Scientist: The surface this antibody Fv covers on acyl carrier protein is mostly helical, with hydrophobic side chains lying among acidic ones. Numbering runs sequentially along each chain, without an antibody numbering scheme.

The target: MSAMYEKLVDILGNHFAVDRGTITPEATFEDLKMDSLFLVEFLLVIQSEFDVKLEDDAATLTDTIGHVAHLLEDRTKATAQ

The starting design: VH: QVQLVQSGAEVQKPGASVKVSCKASGYTFTDRLINWVRQATGQGLEWMGWMLPGEGKTGYAQKFQGRVTLTRNTSISTAYMELTSLRSEDTAVYYCATSGELYSPGFNKLAYWGQGTLVTVSS VL: DIQLTQSPSSLSASVGDSVTITCRASQGIYKLLAWYQQRPGKVPEVLIYAASTLQSGVPSRFSGSGSGTDFTLTISSLQPEDVATYYCQKYSLVDSTFGQGTRLEIK

Predicted starting complex, target first:
């Protein structure tokens, strides 16, 4: 989680201009003041950056950053083998 | 087929405002972003901002914050760009461009462009 | 704020040549880069998005590569109709920007 989580923090801070001080594994996208349009872009960015496919409903505004990090860890571990 | 048709050329004096329209057809108007990009004669492309017609949400380039306003009238599938406090350096062709469909890869690319609207600010 | 710098600013090449245009971002932009072609007197048209994905209907002699800060557009067999100015764009809901353009001429 920590390595993937830190990559997500970088994307949120650098690309989406989210205040890094508000980002925790327990924070939801809604807590970070993201709306559904920005979440759509975020999910497309991480799919492209990590070369993974995610369902359209893989994350919602009430999901946590930690949840998405875990989801990506599972998907990237499966392709690495 | 997606089509964006813009209003005709404008001539304005410094300090005035201009409002350019962009009528969309061939897709569900509320479901794609409309971006605005300008190009001064012989110069490069300059992004101004985006607007999502369904909710009227906007994002503006920092350079234009406070001077540009992006709006729409969903009943006639038309987007508008208003630029205030015009200066001679605002003389340019103004384009509207729509994105791809939401939830698709590259949805925020500028896939379909209007024909452009020349705005001349005479000094 | 992210700046995109294209190189070269202009070039002249012969039909059949392979040419490469570069775009450098001031900060990492992942693969959020598109390439546009603007032929003289025409509106811009997207060639490539997501750094390397060819837009439907664009000839396969156009290709893109790169990620992070350094990106390239390659035209592998230059044709007379490729006379245009080429722009890279970082596209984002938060901030979008264009490179200054690269003017390509056929000699």
């Amino acid at each position: 989680m920590s390595a993937m989580y830190e990559k997500l923090v970088d994307i949120l801070g650098n690309h989406f201009a989210v205040d890094r001080g508000t980002i925790t594994p327990e924070a939801t996208f809604e807590d970070l003041k993201m709306d559904s349009l920005f979440l759509v872009e975020f999910l497309l960015v991480i799919q492209s950056e990590f070369d993974v496919k995610l369902e359209d409903d893989a994350a919602t505004l009430t999901d946590t950053i930690g949840h998405v990090a875990h989801l990506l860890e599972d998907r990237t571990k499966a392709t690495a083998q | 087929q997606v089509q964006l048709v813009q209003s005709g050329a404008e001539v304005q004096k410094p300090g005035a405002s201009v409002k350019v329209s962009c009528k969309a057809s061939g897709y569900t108007f509320t479901d794609r972003l409309i971006n605005w990009v300008r190009q001064a004669t012989g110069q490069g492309l300059e992004w101004m901002g985006w607007m999502l017609p369904g909710e009227g949400k906007t994002g503006y380039a920092q350079k234009f914050q406070g001077r540009v306003t992006l709006t729409r009238n969903t009943s006639i599938s038309t987007a508008y760009m208003e630029l205030t406090s015009l200066r001679s350096e605002d003389t340019a062709v103004y384009y509207c461009a729509t994105s791809g469909e939401l939830y698709s890869p590259g949805f925020n690319k500028l896939a379909y462009w209007g024909q452009g609207t020349l705005v001349t600010v005479s000094s | 704020d992210i700046q995109l710098t294209q190189s070269p600013s202009s070039l002249s090449a012969s039909v059949g040549d392979s040419v490469t245009i570069t775009c450098r971002a001031s900060q990492g932009i992942y693969k959020l880069l598109a390439w546009y072609q603007q032929r003289p007197g025409k509106v811009p048209e997207v060639l490539i998005y997501a750094a390397s994905t060819l837009q439907s209907g664009v000839p396969s002699r156009f290709s893109g590569s790169g990620s992070g800060t350094d990106f390239t557009l390659t035209i592998s067999s230059l044709q007379p109709e490729d006379v245009a100015t080429y722009y890279c764009q970082k596209y984002s809901l938060v901030d979008s920007t264009f490179g200054q353009g690269t003017r390509l001429e056929i000699k």

Colleague: All structures and binding outcomes here are computed, not measured. Initially, VH Trp50, Tyr103 and Phe107 cover the target's stretch from Leu37 to Leu44, and VH Lys57 forms a salt bridge with its Asp35. VL Tyr30, Leu32 and Ser92 gather around the target's His15, while VL Leu93 and Val94 meet its Phe38.

Scientist: What happens with VL Tyr30→Phe and VL Tyr91→Trp?

Colleague: Predicted binding stays about the same, so the parent sequence stands. Phe30 rests against the target's Ile11, His15 and Glu49 as tyrosine does, suggesting the ring suffices for that packing. Trp91 gives up faint contacts with the target's His15 and Glu41, and VH Phe107 also leaves Glu41.

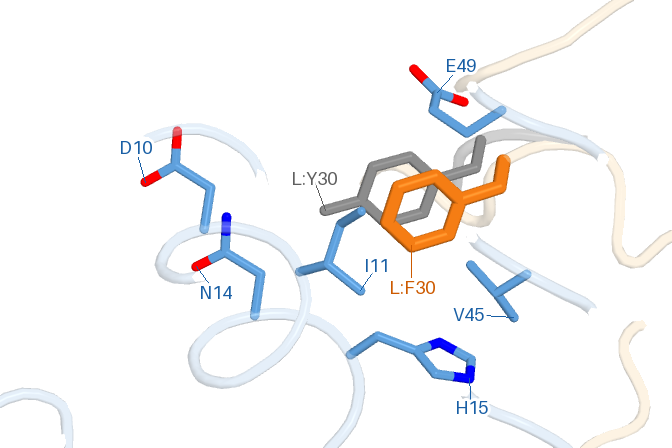
VL Tyr30→Phe near the target's Ile11, His15 and Glu49, with the old side chain gray, the new one orange and target residues blue. Here and below, any dashes link polar atoms that lie close in one sampled model; the description keeps to bonds found in a majority of the models.

Scientist: And VH Lys57→Leu with VL Val94→Gly?

Colleague: That variant is predicted to diminish binding. Uncharged Leu57 cannot pair with the target's Asp35, and Gly94, lacking a side chain, loses the target's Phe16 and only grazes Phe38. VH Trp50 also leaves Phe38, though VH Leu52 gains the target's Leu37. Either mutation could be responsible.

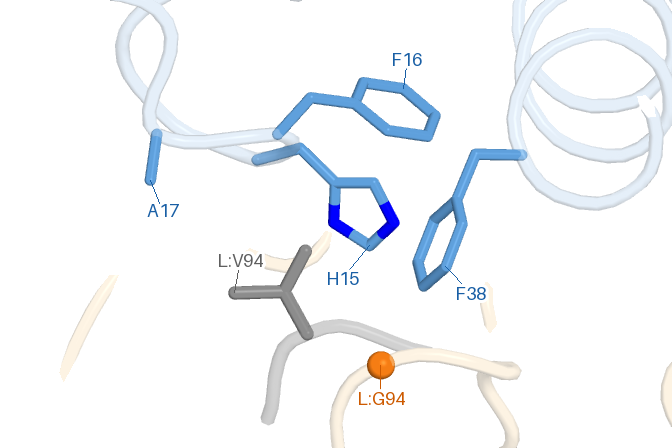
VL Val94→Gly beside the target's Phe16 and Phe38.

Scientist: How about VH Lys57→Ala, VL Leu32→Met and VL Leu93→Phe?

Colleague: Together they are predicted to diminish binding sharply. The salt bridge to the target's Asp35 disappears again, as does VH Trp50's contact with Phe38. Met32 and Phe93 keep their predecessors' contacts, and Met32 adds the target's Glu41. The lost charge pair plausibly matters, but the contacts don't explain the size of the drop.

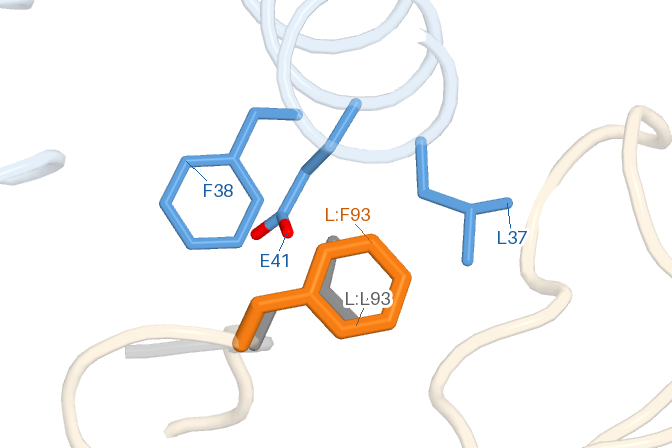
VL Leu93→Phe with the target's Leu37, Phe38 and Glu41.

Scientist: What about VH Leu33→Asn plus VL Tyr30→Thr?

Colleague: The pair is predicted to diminish binding greatly, and no reliable bound arrangement emerges. In the parent sequence, Leu33 just brushes the target's Leu37, while Tyr30 covers its Ile11, His15 and Glu49. Threonine may be too small to replace the ring, though both mutations remain suspects.

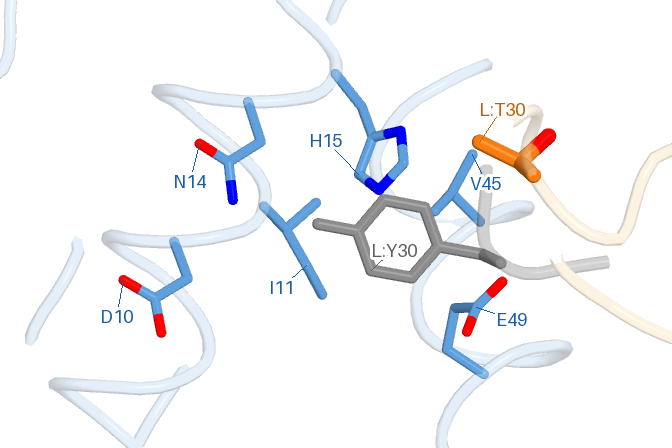
VL Tyr30→Thr near the target's Ile11, His15 and Glu49.

Scientist: Suppose we combine VH Leu102→Gly, VH Phe107→Tyr and VL Leu93→Gln?

Colleague: Expect diminished binding. Tyr107 gains a hydrogen bond to the target's Glu41 but loses Val40 and Leu44. Gln93 adds one to the backbone of the target's Leu37 but stops packing against Glu41. Position 102 remains marginal. Despite some new packing nearby, polar groups may be a poor trade on this hydrophobic patch.

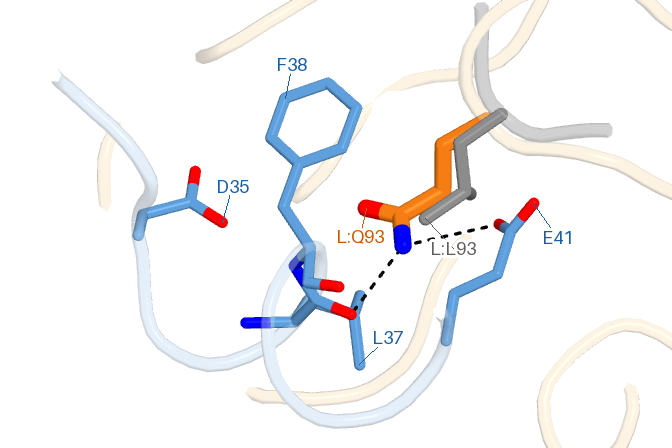
VL Leu93→Gln among the target's Leu37, Phe38 and Glu41.

Scientist: Where do VH Ser104→Asn, VL Tyr30→Arg and VL Lys90→Thr lead?

Colleague: To greatly diminished predicted binding, with no trustworthy placement of the antibody. Ser104 and Lys90 only skim the target in the parent sequence, at Leu44 and His15 respectively. That casts suspicion on replacing Tyr30's ring with a flexible, charged chain, without isolating it.

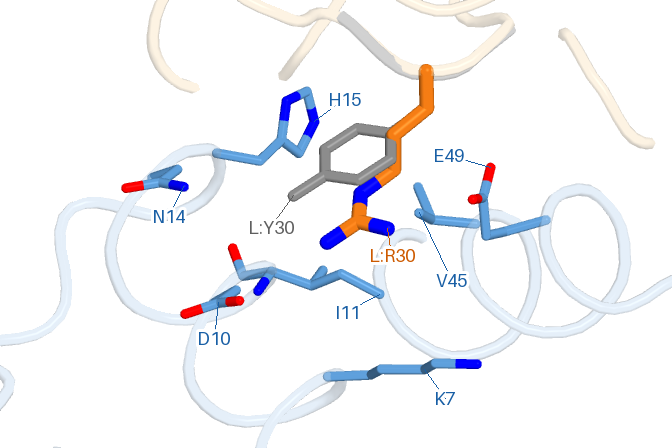
VL Tyr30→Arg, laid onto the parent sequence's pose, near the target's Ile11, His15 and Glu49.

Scientist: What do VH Ser99→Gly and VH Asn108→Gly do?

Colleague: They leave predicted binding essentially unchanged. Position 99 has no consistent contact either way, and Gly108 loses only a light touch on the target's Glu41. VL Leu32 and Leu93 shed some packing at no evident cost. We still have the starting design as parent sequence.

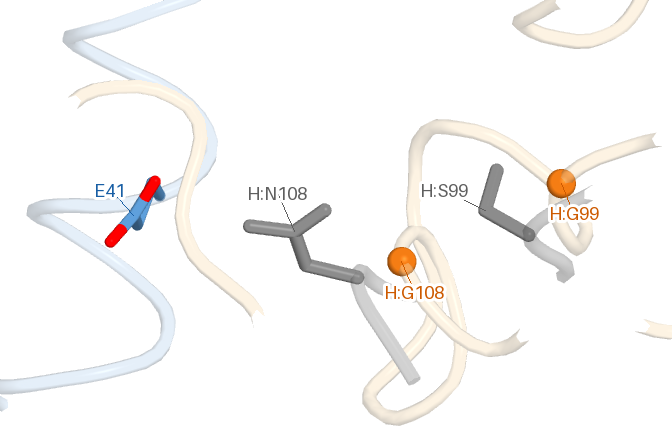
VH Asn108→Gly and Ser99→Gly with the target's Glu41.

Scientist: And VL Leu32→Val alone?

Colleague: This is predicted to boost binding, and it enters the parent sequence. Valine keeps leucine's contacts with the target's His15 and Val45, so the gains appear next door. VL Tyr30 now packs against and hydrogen-bonds to the target's Asn14, and VL Lys31 bonds to the backbone of its Ser48. The shorter side chain probably lets the loop settle closer.

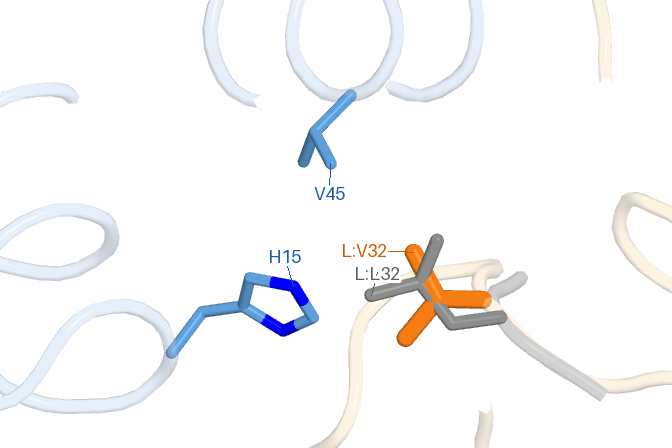
VL Leu32→Val against the target's His15 and Val45.

Scientist: On that background, what about VH Tyr103→Lys with VL Val94→Leu?

Colleague: A boost in binding is predicted, and both carry forward. Lys103 retains tyrosine's contact with the target's Val40 and reaches Asp56, where positive charge might suit, although no salt bridge appears. Leu94 stays on the target's Phe16, but it and VH Trp50 lose Phe38. The contacts don't settle which mutation helps.

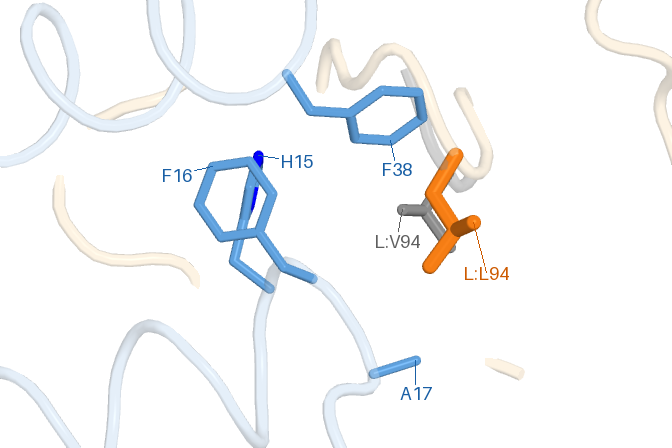
VL Val94→Leu near the target's Phe16 and Phe38.

Scientist: How does VL Tyr30→Gln with VL Lys90→Leu fare?

Colleague: It is predicted to diminish binding severely. In this parent sequence, Tyr30 hydrogen-bonds to the target's Asn14 and Asp10 backbone, and packs against Ile11, Asn14 and Glu49. Gln30 abandons these for His15 and Val45. VL Lys31 loses its bond to the target's Ser48, while Leu90 forfeits just a faint touch on His15. Losing the ring seems the likelier cause.

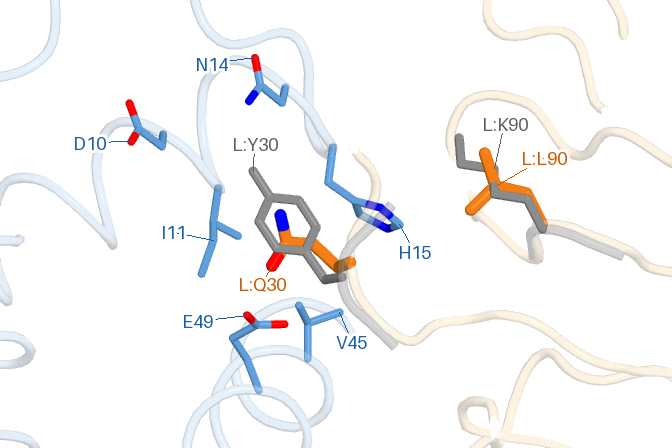
VL Tyr30→Gln and Lys90→Leu near the target's Asp10, Asn14, His15 and Val45.

Scientist: What comes of VH Leu102→Ile, VH Asn108→Leu and VL Lys31→Arg?

Colleague: The combination is predicted to boost binding and becomes the parent sequence. Leu108 packs against the target's Glu41, replacing a hydrogen bond that Asn108 makes by this stage. Ile102 grazes the target's Val40 instead of Leu37, and Arg31 trades the bond to its Ser48 for light contact with Ser48 and Glu49. Leucine may cover glutamate's nonpolar stem well, but these contacts don't clearly explain the gain.

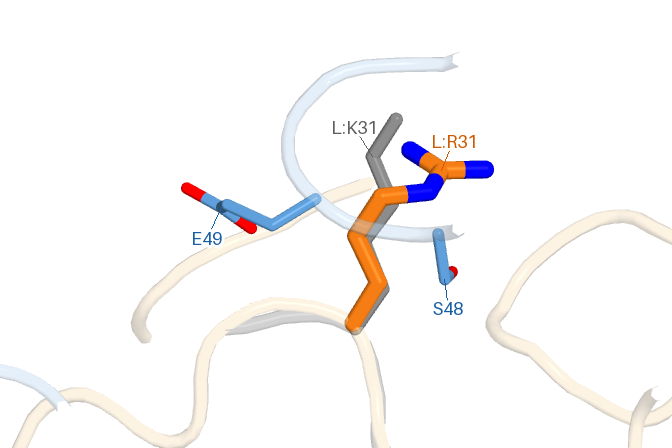
VL Lys31→Arg beside the target's Ser48 and Glu49.

Scientist: Does VH Ile102→Val make a difference?

Colleague: Hardly any to predicted binding, so isoleucine stays. It only brushes the target's Val40, and valine brushes Val40 and Leu37. At the edge of the interface, one methylene group apparently matters little.

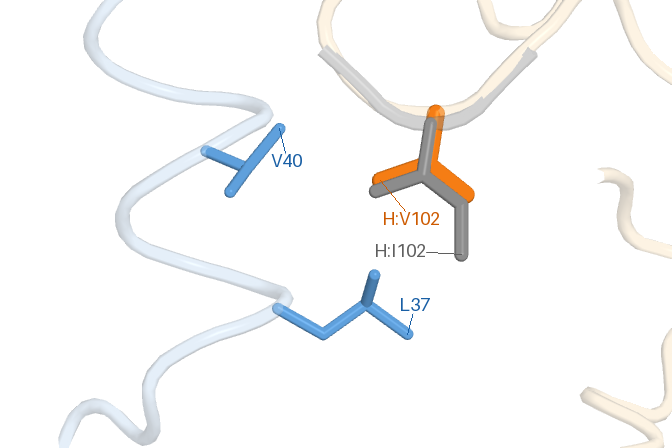
VH Ile102→Val near the target's Leu37 and Val40.

Scientist: And VH Leu52→Ser?

Colleague: Predicted binding holds level, and the parent sequence keeps leucine. Serine loses a glancing contact with the target's Leu37, which other binder residues already cover.

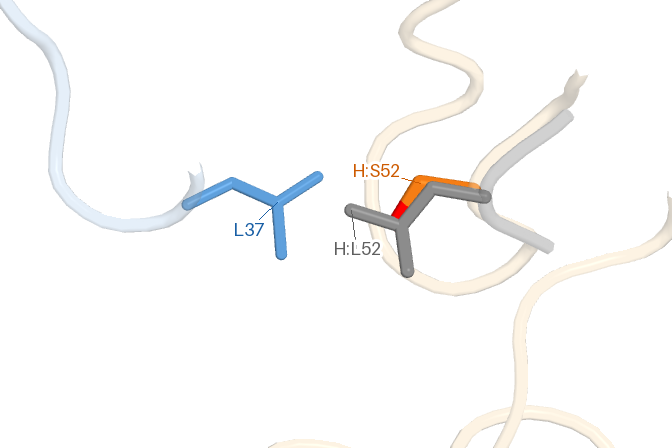
VH Leu52→Ser beside the target's Leu37.

Scientist: What about VL Ser92→Arg?

Colleague: No appreciable change in binding is predicted, so serine remains. Arginine keeps the packing against the target's His15 and adds hydrogen bonds to the backbone of Asn14 and His15. Their benefit may be offset by the cost of ordering a long side chain and stripping away its water.

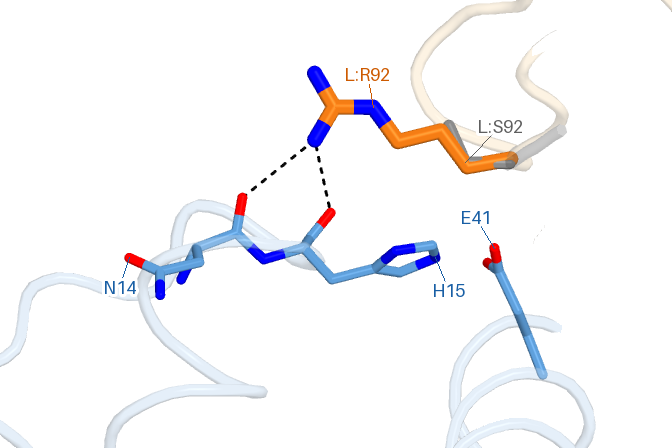
VL Ser92→Arg with the target's Asn14 and His15.

Scientist: And VH Lys103→Gly?

Colleague: The prediction is much the same as for the parent sequence, which is retained. Lysine's packing against the target's Val40 and Asp56 gives way to faint contacts with those residues and Leu44. Lysine thus looks dispensable here. Its earlier gain may have come from removing tyrosine or from the accompanying VL Leu94.

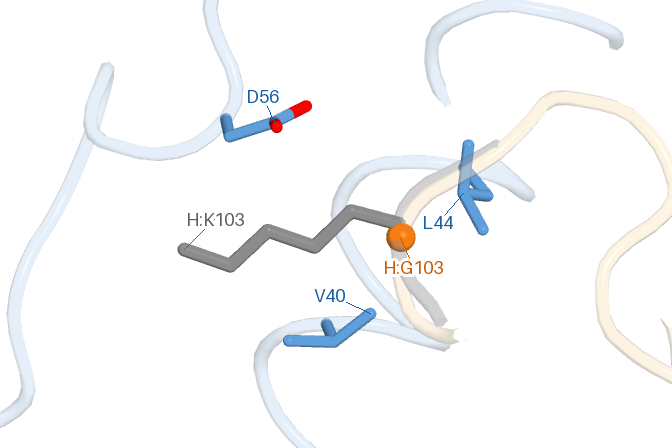
VH Lys103→Gly near the target's Val40, Leu44 and Asp56.

Scientist: Which design comes out best overall?

Colleague: The one carrying VH Leu102→Ile, Tyr103→Lys and Asn108→Leu, with VL Lys31→Arg, Leu32→Val and Val94→Leu. Its predicted binding is far stronger than the starting design's, and its interface is modelled confidently.

The final design: VH: QVQLVQSGAEVQKPGASVKVSCKASGYTFTDRLINWVRQATGQGLEWMGWMLPGEGKTGYAQKFQGRVTLTRNTSISTAYMELTSLRSEDTAVYYCATSGEIKSPGFLKLAYWGQGTLVTVSS VL: DIQLTQSPSSLSASVGDSVTITCRASQGIYRVLAWYQQRPGKVPEVLIYAASTLQSGVPSRFSGSGSGTDFTLTISSLQPEDVATYYCQKYSLLDSTFGQGTRLEIK

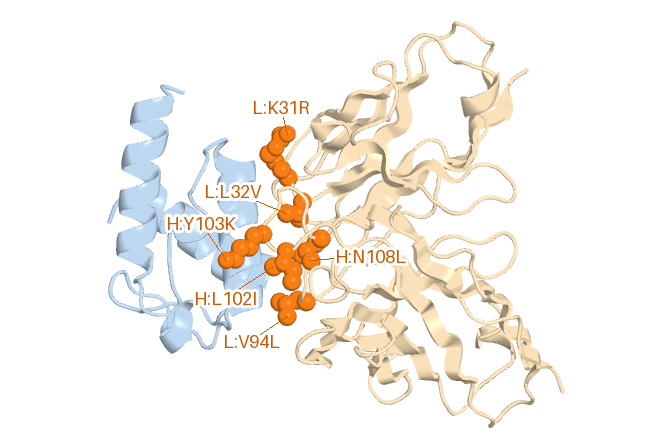
The whole final complex, with the target pale blue, the binder pale orange and side chains that differ from the start as orange spheres.

Scientist: So what does this target want from a binder?

Colleague: The predictions favor hydrophobic cover over the target's Leu37, Phe38, Val40 and Leu44, supplied by VH Trp50 and Phe107 and VL Leu93, whose backbone also hydrogen-bonds to the target's Glu41. VH Leu108 packs against that glutamate, and VL Leu94 meets the target's Phe16 and, in the final model, Phe38. Around the target's Ile11, Asn14 and His15, they favor an aromatic ring at VL 30 beside a compact valine at VL 32, the only gain traced to a single mutation. They also favor keeping VH Lys57's positive charge opposite the target's Asp35.

Avoid losing that ring or salt bridge, shrinking VL 94 to glycine, or making VH 107 and VL 93 more polar, though each warning rests on combined mutations. VH 52, 102 and 103 and VL 92 tolerate some change, and extra hydrogen bonds alone do not guarantee better predicted binding.